# Reshaping a nanobody interface, swap by swap

The target was a homing endonuclease LAGLIDADG domain-containing protein from unclassified Nitrososphaerota.

Target sequence: MGAMAALAAEMDRREREDMTPMRLLVLLLGTMGEIKHKTRLQKYAFLADSQYSQSQDGSKTKDLVCRWKLHRCGPFSEYLDLCVREAMDARLVTASEIRANKSRHTTYRLTVRGNAEHRRLLQSRKRVSRSIRGLLARFQHDSSEAALAKLVAKTTLETNLPGPAHAAC

Starting nanobody, numbered sequentially: EVQLVESGGGLVQAGGSLRLFCAASGFDVRHYYMAWLRQAPGKRREWVALIKPNGRTYYAKSVKDRFTISRDNAKNTVSLQMNSLKPEDTAIYFCAKISPLADDYQFSWGQGTQVTVSS

Every structure here was modelled, and every effect on binding was predicted rather than measured.

## 1. Position 31

We begin in the binder's CDR1, with H to Y at position 31. The histidine had rested against target Y79, with a backbone hydrogen bond to it. The mutant ranked higher and became the best design so far. Tyrosine kept the packing without that bond, and binder Y105 lost its hydrogen bond to target R23. Perhaps the larger ring suited its aromatic neighbor, but the contacts alone did not explain the gain.

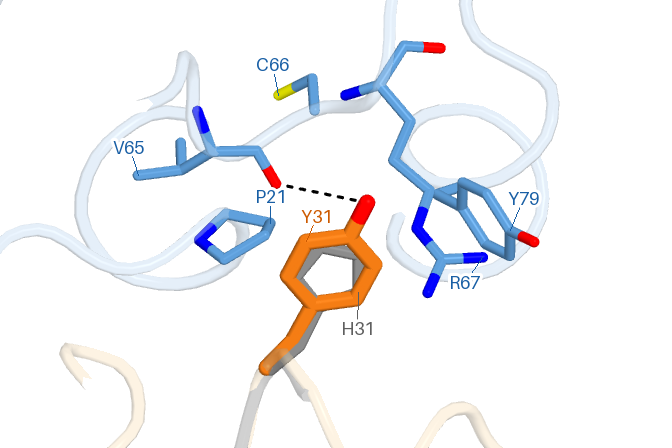
H to Y at position 31, old side chain gray and new orange, with target residues including R67 and Y79 in blue. In every panel, a dashed line is a polar contact in that particular model; the text goes by what most predictions agree on, which may be fewer bonds.

## 2. Position 101

In CDR3 came L to D at position 101, where leucine had only grazed target R23, L92 and E117. The swap was computed to be strongly unfavorable and was dropped. No reliable pose emerged. A carboxylate may have been poorly placed between a greasy leucine and an acidic glutamate.

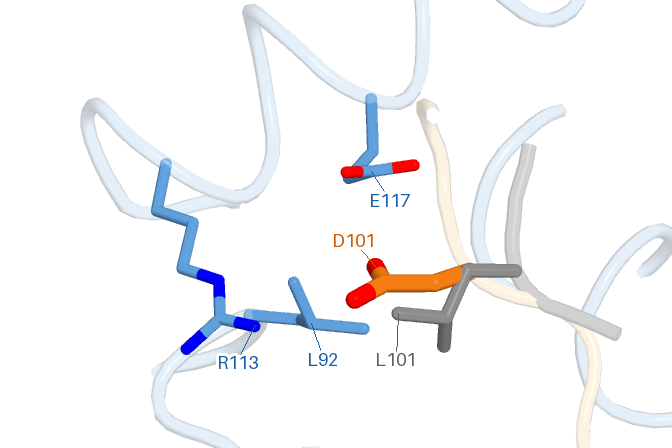
L to D at position 101, overlaid on the earlier pose near target L92, R113 and E117.

## 3. Position 103

Two residues along, D to S at position 103 replaced an aspartate lying against target R120. The ranking hardly moved, so aspartate stayed. Serine kept that contact and hydrogen-bonded to target E117 through both backbone and side chain. Those bonds may simply have offset whatever the charge had contributed.

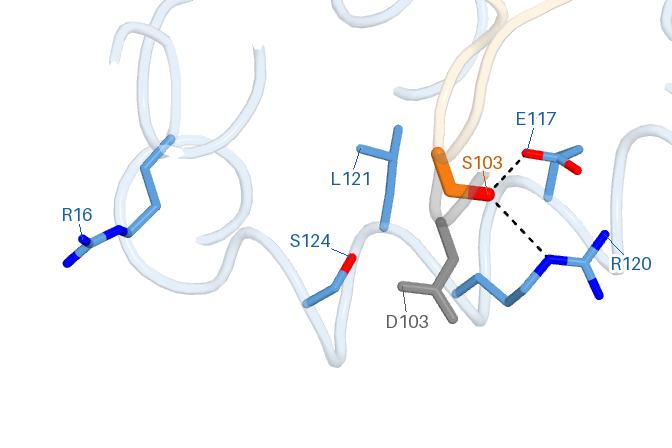
D to S at position 103, with target E117, R120 and S124.

## 4. Position 105

Next was Y to R at position 105. This CDR3 ring had covered target A8 and M11 and hydrogen-bonded to D12. The mutant ranked far lower, gave no dependable pose and was discarded. Even with an acid nearby, a flexible cation probably could not replace a flat ring on this helix.

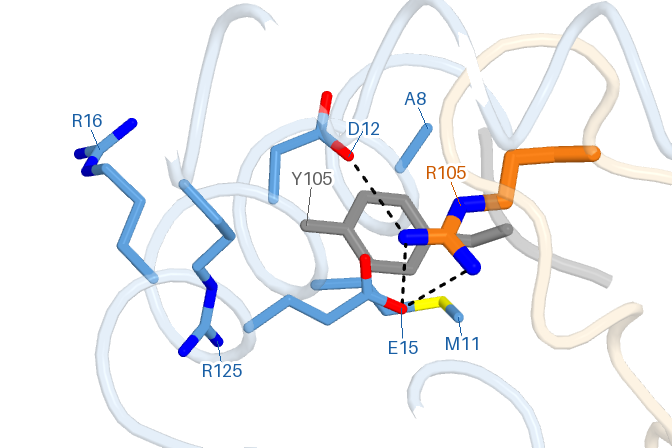
Y to R at position 105, with target A8, M11, D12 and E15.

## 5. Position 100

Still in CDR3, P to V at position 100 changed a proline that just brushed target M22. The modelled interaction got stronger, and valine was carried forward. It made light contact with target M11, T20, M22 and R23. Its branched side chain may have fitted better, or losing proline may have relaxed the loop.

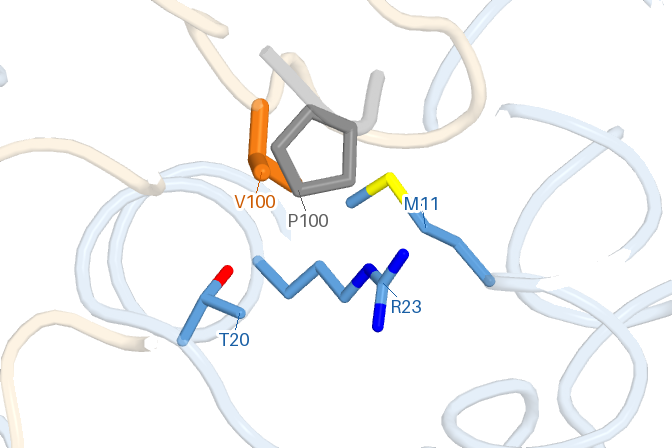
P to V at position 100, with target M11, T20 and R23.

## 6. Positions 32 and 103

Now a pair: Y to E at position 32 and D to W at position 103. The tyrosine had touched target L82 and hydrogen-bonded to E86. The aspartate, by now close to target E117 as well as R120, had a hydrogen bond to S124 and a salt bridge with R125.

The mutant badly underperformed in silico and was set aside, with no trustworthy pose. Glutamate might have repelled target E86, or tryptophan might have crowded its site.

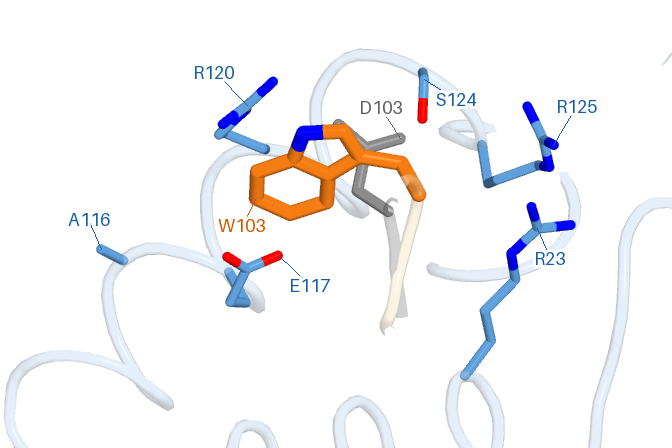
D to W at position 103, with target E117, R120, S124 and R125.

## 7. Positions 32 and 102

Here Y to F at position 32 removed the hydroxyl from the ring bonded to target E86. Alongside it, A to K at position 102 replaced an alanine tucked against target V26, with a backbone hydrogen bond to R23. The pair ranked far lower, and neither swap was kept. The pose was uncertain. The missing hydroxyl, the long charged lysine, or both could have been responsible.

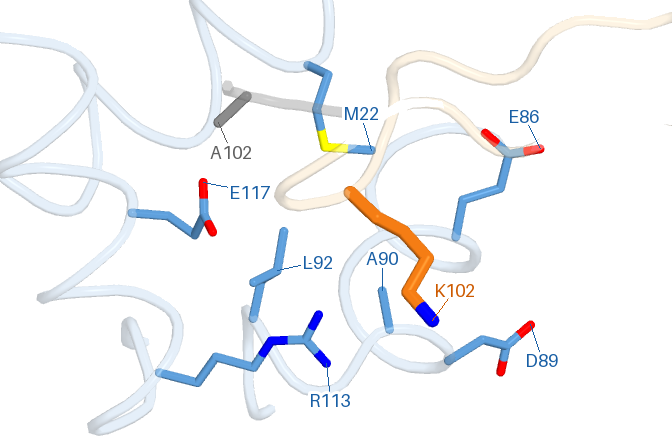
A to K at position 102, overlaid on the earlier pose near target M22, L92 and E117.

## 8. Positions 53 and 103

This mutant combined P to D at position 53, in CDR2, with D to T at position 103. Proline had leaned on target Y79, with a backbone hydrogen bond to R67. The old aspartate had bonded to target S124 and R125 while sitting near the like-charged E117.

The modelled interaction got much stronger, making this the best design so far. Binder D53 added a salt bridge with target R67 and a hydrogen bond to Y79. Binder T103 hydrogen-bonded to target E117 and nestled against R120, L121 and R125. Elsewhere, binder R45 and L50 gained contacts with target A3 and M11, while binder Y105 let go of target D12. Both swaps plausibly improved the charge match, but neither was tested alone.

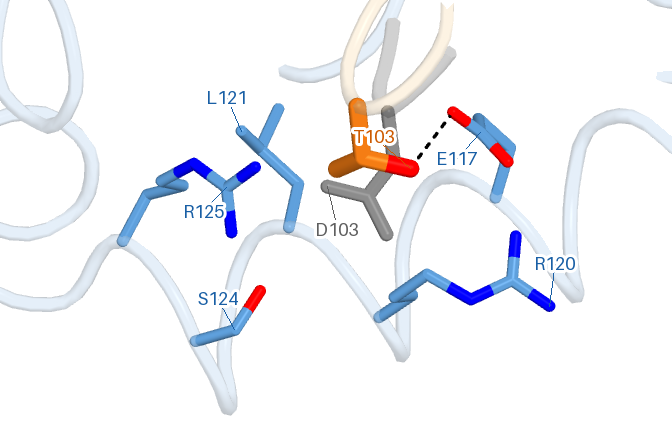
D to T at position 103, with target E117, R120, L121 and R125.

## 9. Position 35

What about A to W at position 35? This CDR1 alanine had scarcely reached target L7. The swap was computed to be highly unfavorable, and alanine stayed. Tryptophan pressed on target M4 and L7, but the pose shifted, separating binder Y31 from target R67 and binder Y32 from target L82. Its bulk probably displaced the binder.

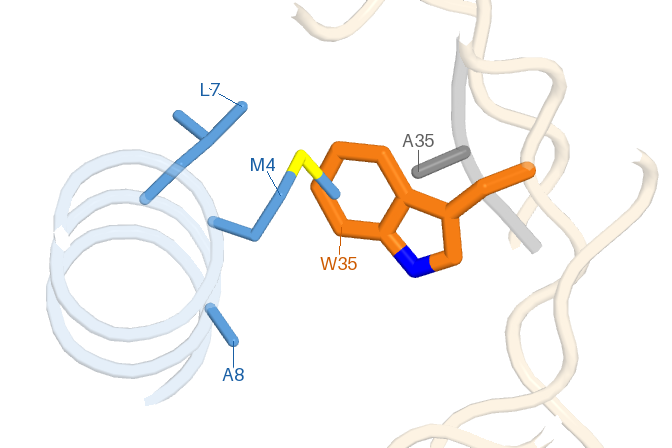
A to W at position 35, with target M4, L7 and A8.

## 10. Positions 31 and 33

Two CDR1 rings changed together: Y to F at position 31 and Y to V at position 33. The first had lain against target R67, Y79 and L82; the second had touched target M11 and hydrogen-bonded to E15. The mutant ranked lower and was dropped. Phenylalanine kept the same partners, whereas valine reached only M11. Losing the bond to target E15 may have mattered, although binder R56 and Y58 picked up that glutamate, and the swaps were not separated.

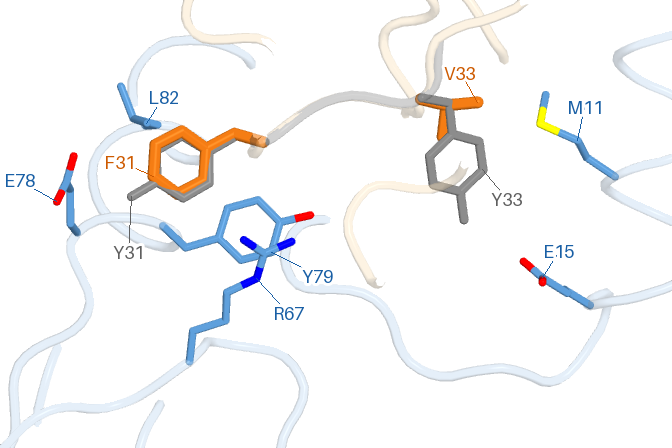
Y to F at position 31 and Y to V at position 33, with target M11, E15, R67 and Y79.

## 11. Position 35

With A to N at position 35, a polar amide replaced the methyl group skimming target L7. The mutant fell far down the ranking and was not kept. No pose could be assigned confidently. Asparagine may have been too large, or too polar beside leucine.

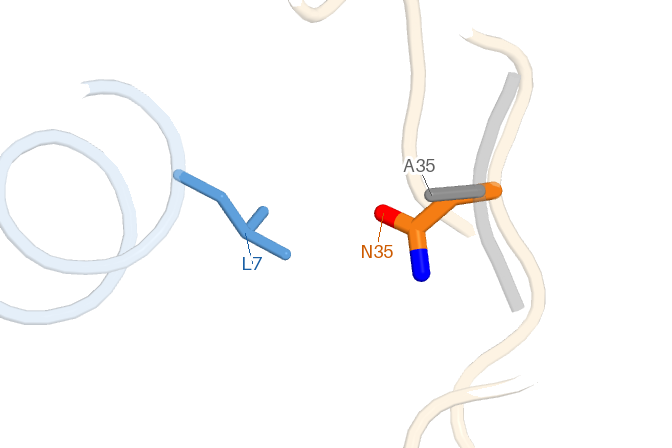
A to N at position 35, with target L7.

## 12. Position 35

Then A to L at position 35 put a branched hydrocarbon where alanine had grazed target L7. It underperformed severely in silico, without a reliable pose, and alanine remained. Aromatic, polar and aliphatic replacements had all fared poorly, suggesting that size was the constraint.

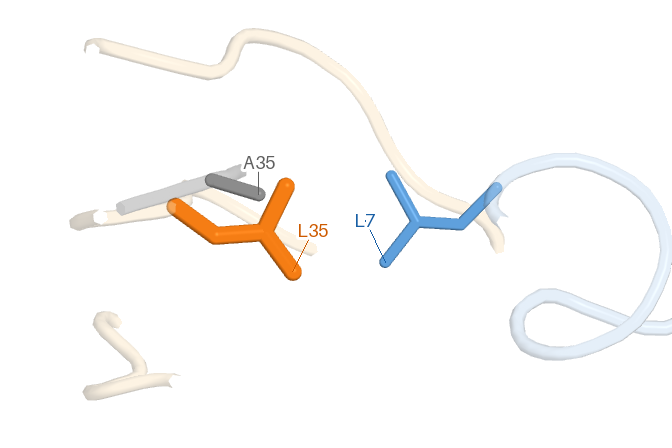
A to L at position 35, with target L7.

## 13. Positions 105 and 107

Back in CDR3, Y to K at position 105 accompanied F to W at position 107. Tyrosine had rested on target A8 and M11, and phenylalanine on target M4 and L7. The pair was computed to be very unfavorable and was discarded. The pose was unresolved. The result echoed the earlier arginine at binder position 105, though tryptophan's bulk could also have contributed.

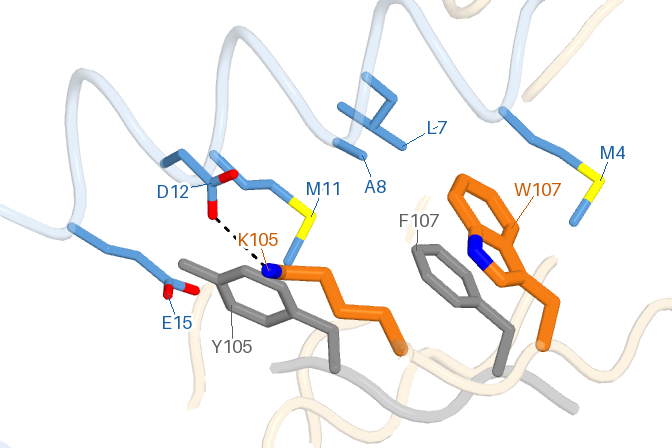
Y to K at position 105 and F to W at position 107, with target M4, L7, A8 and M11.

## 14. Positions 58 and 99

Consider Y to L at position 58, in CDR2, with S to V at position 99, in CDR3. Tyrosine had contacted target R14, and serine had hydrogen-bonded to target E86. The mutant outperformed the best design so far in silico and replaced it.

Leucine lay against target E10 and R14, and valine against E86. Binder K97 gained a salt bridge with target E86, and binder Y31 a hydrogen bond to target E78. These gains may have outweighed serine's lost bond and some packing lost elsewhere, but the credit could not be divided between the swaps.

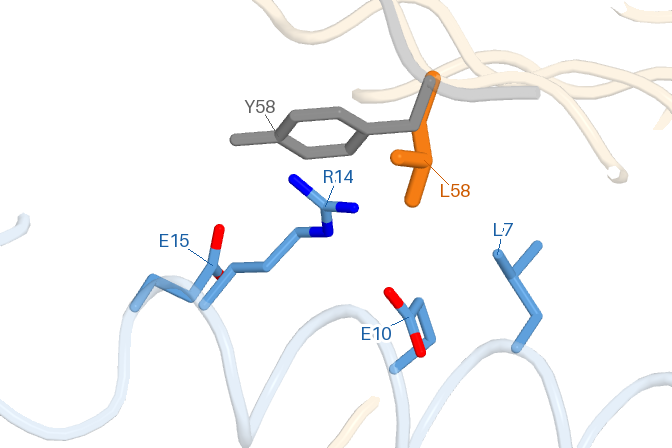
Y to L at position 58, with target E10 and R14.

## 15. Positions 30 and 53

Next, R to K at position 30 was paired with D to P at position 53. The CDR1 arginine had made a backbone hydrogen bond to target R67 despite their like charges, and the aspartate had bonded to target R67 and Y79. The modelled interaction got weaker, so neither swap stayed. Both new residues made only glancing contact, and binder Y31 lost its packing against target R67. The missing salt bridge was a plausible cause, though lysine may have shared the blame.

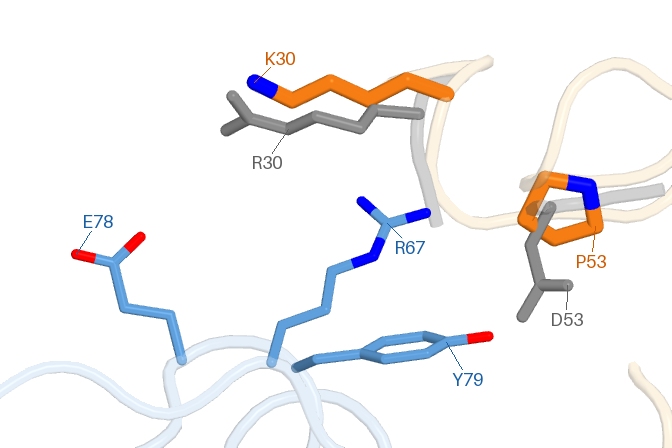
R to K at position 30 and D to P at position 53, with target R67, E78 and Y79.

## 16. Position 30

On its own, R to Q at position 30 removed the positive charge beside target R67. The mutant ranked about level, and arginine was retained. Glutamine preserved the backbone hydrogen bond, hinting that the backbone mattered more here than the charge.

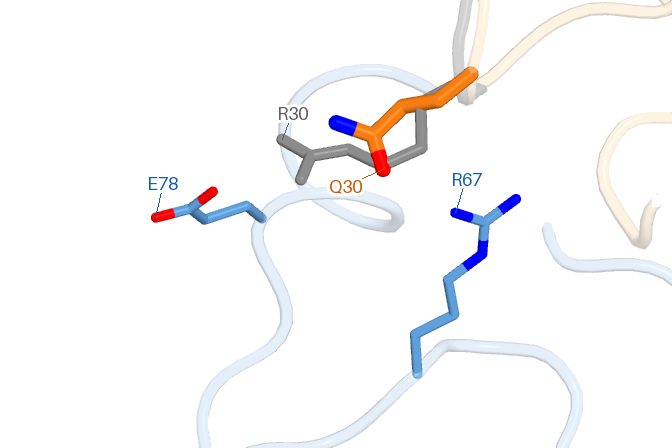
R to Q at position 30, with target R67 and E78.

## What the predictions favored

The best design overall was mutant 14, which ranked far higher than the start and had a confidently predicted interface. It carried Y31, D53, L58, V99, V100 and T103.

Final sequence: EVQLVESGGGLVQAGGSLRLFCAASGFDVRYYYMAWLRQAPGKRREWVALIKDNGRTLYAKSVKDRFTISRDNAKNTVSLQMNSLKPEDTAIYFCAKIVVLATDYQFSWGQGTQVTVSS

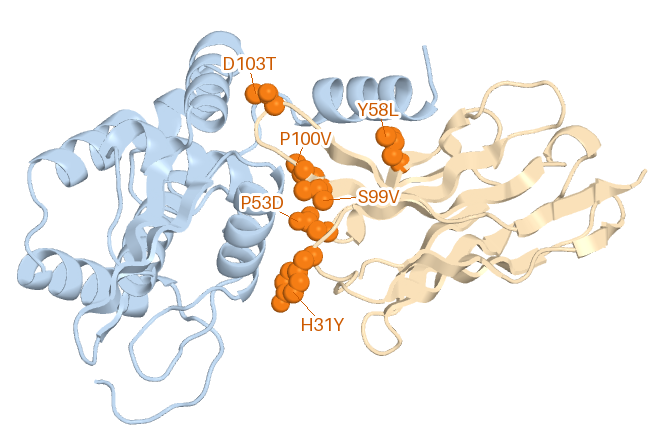
The final complex, with the target pale blue, the binder pale orange and the changed side chains as orange spheres.

So what did this target want? Along its first helix, the predictions favored hydrophobic cover for M4, L7, A8 and M11, supplied by binder residues including Y33, W47, I98, Y105 and F107. Around target R67 and Y79, they favored a binder tyrosine at 31 and, on evidence from paired swaps, an acid at 53. Target E86 was met by binder Y32 and K97, and target E15 by binder Y33, K52 and Y105.

Elsewhere on the binder, the predictions favored aliphatic side chains at 58 and from 99 to 102, with a small, neutral threonine at 103 facing target E117, although several of these were judged only in pairs. They argued against enlarging A35, putting an acid at 101, or trading the ring at 105 for a positive charge, and more tentatively against replacing Y32 or Y33.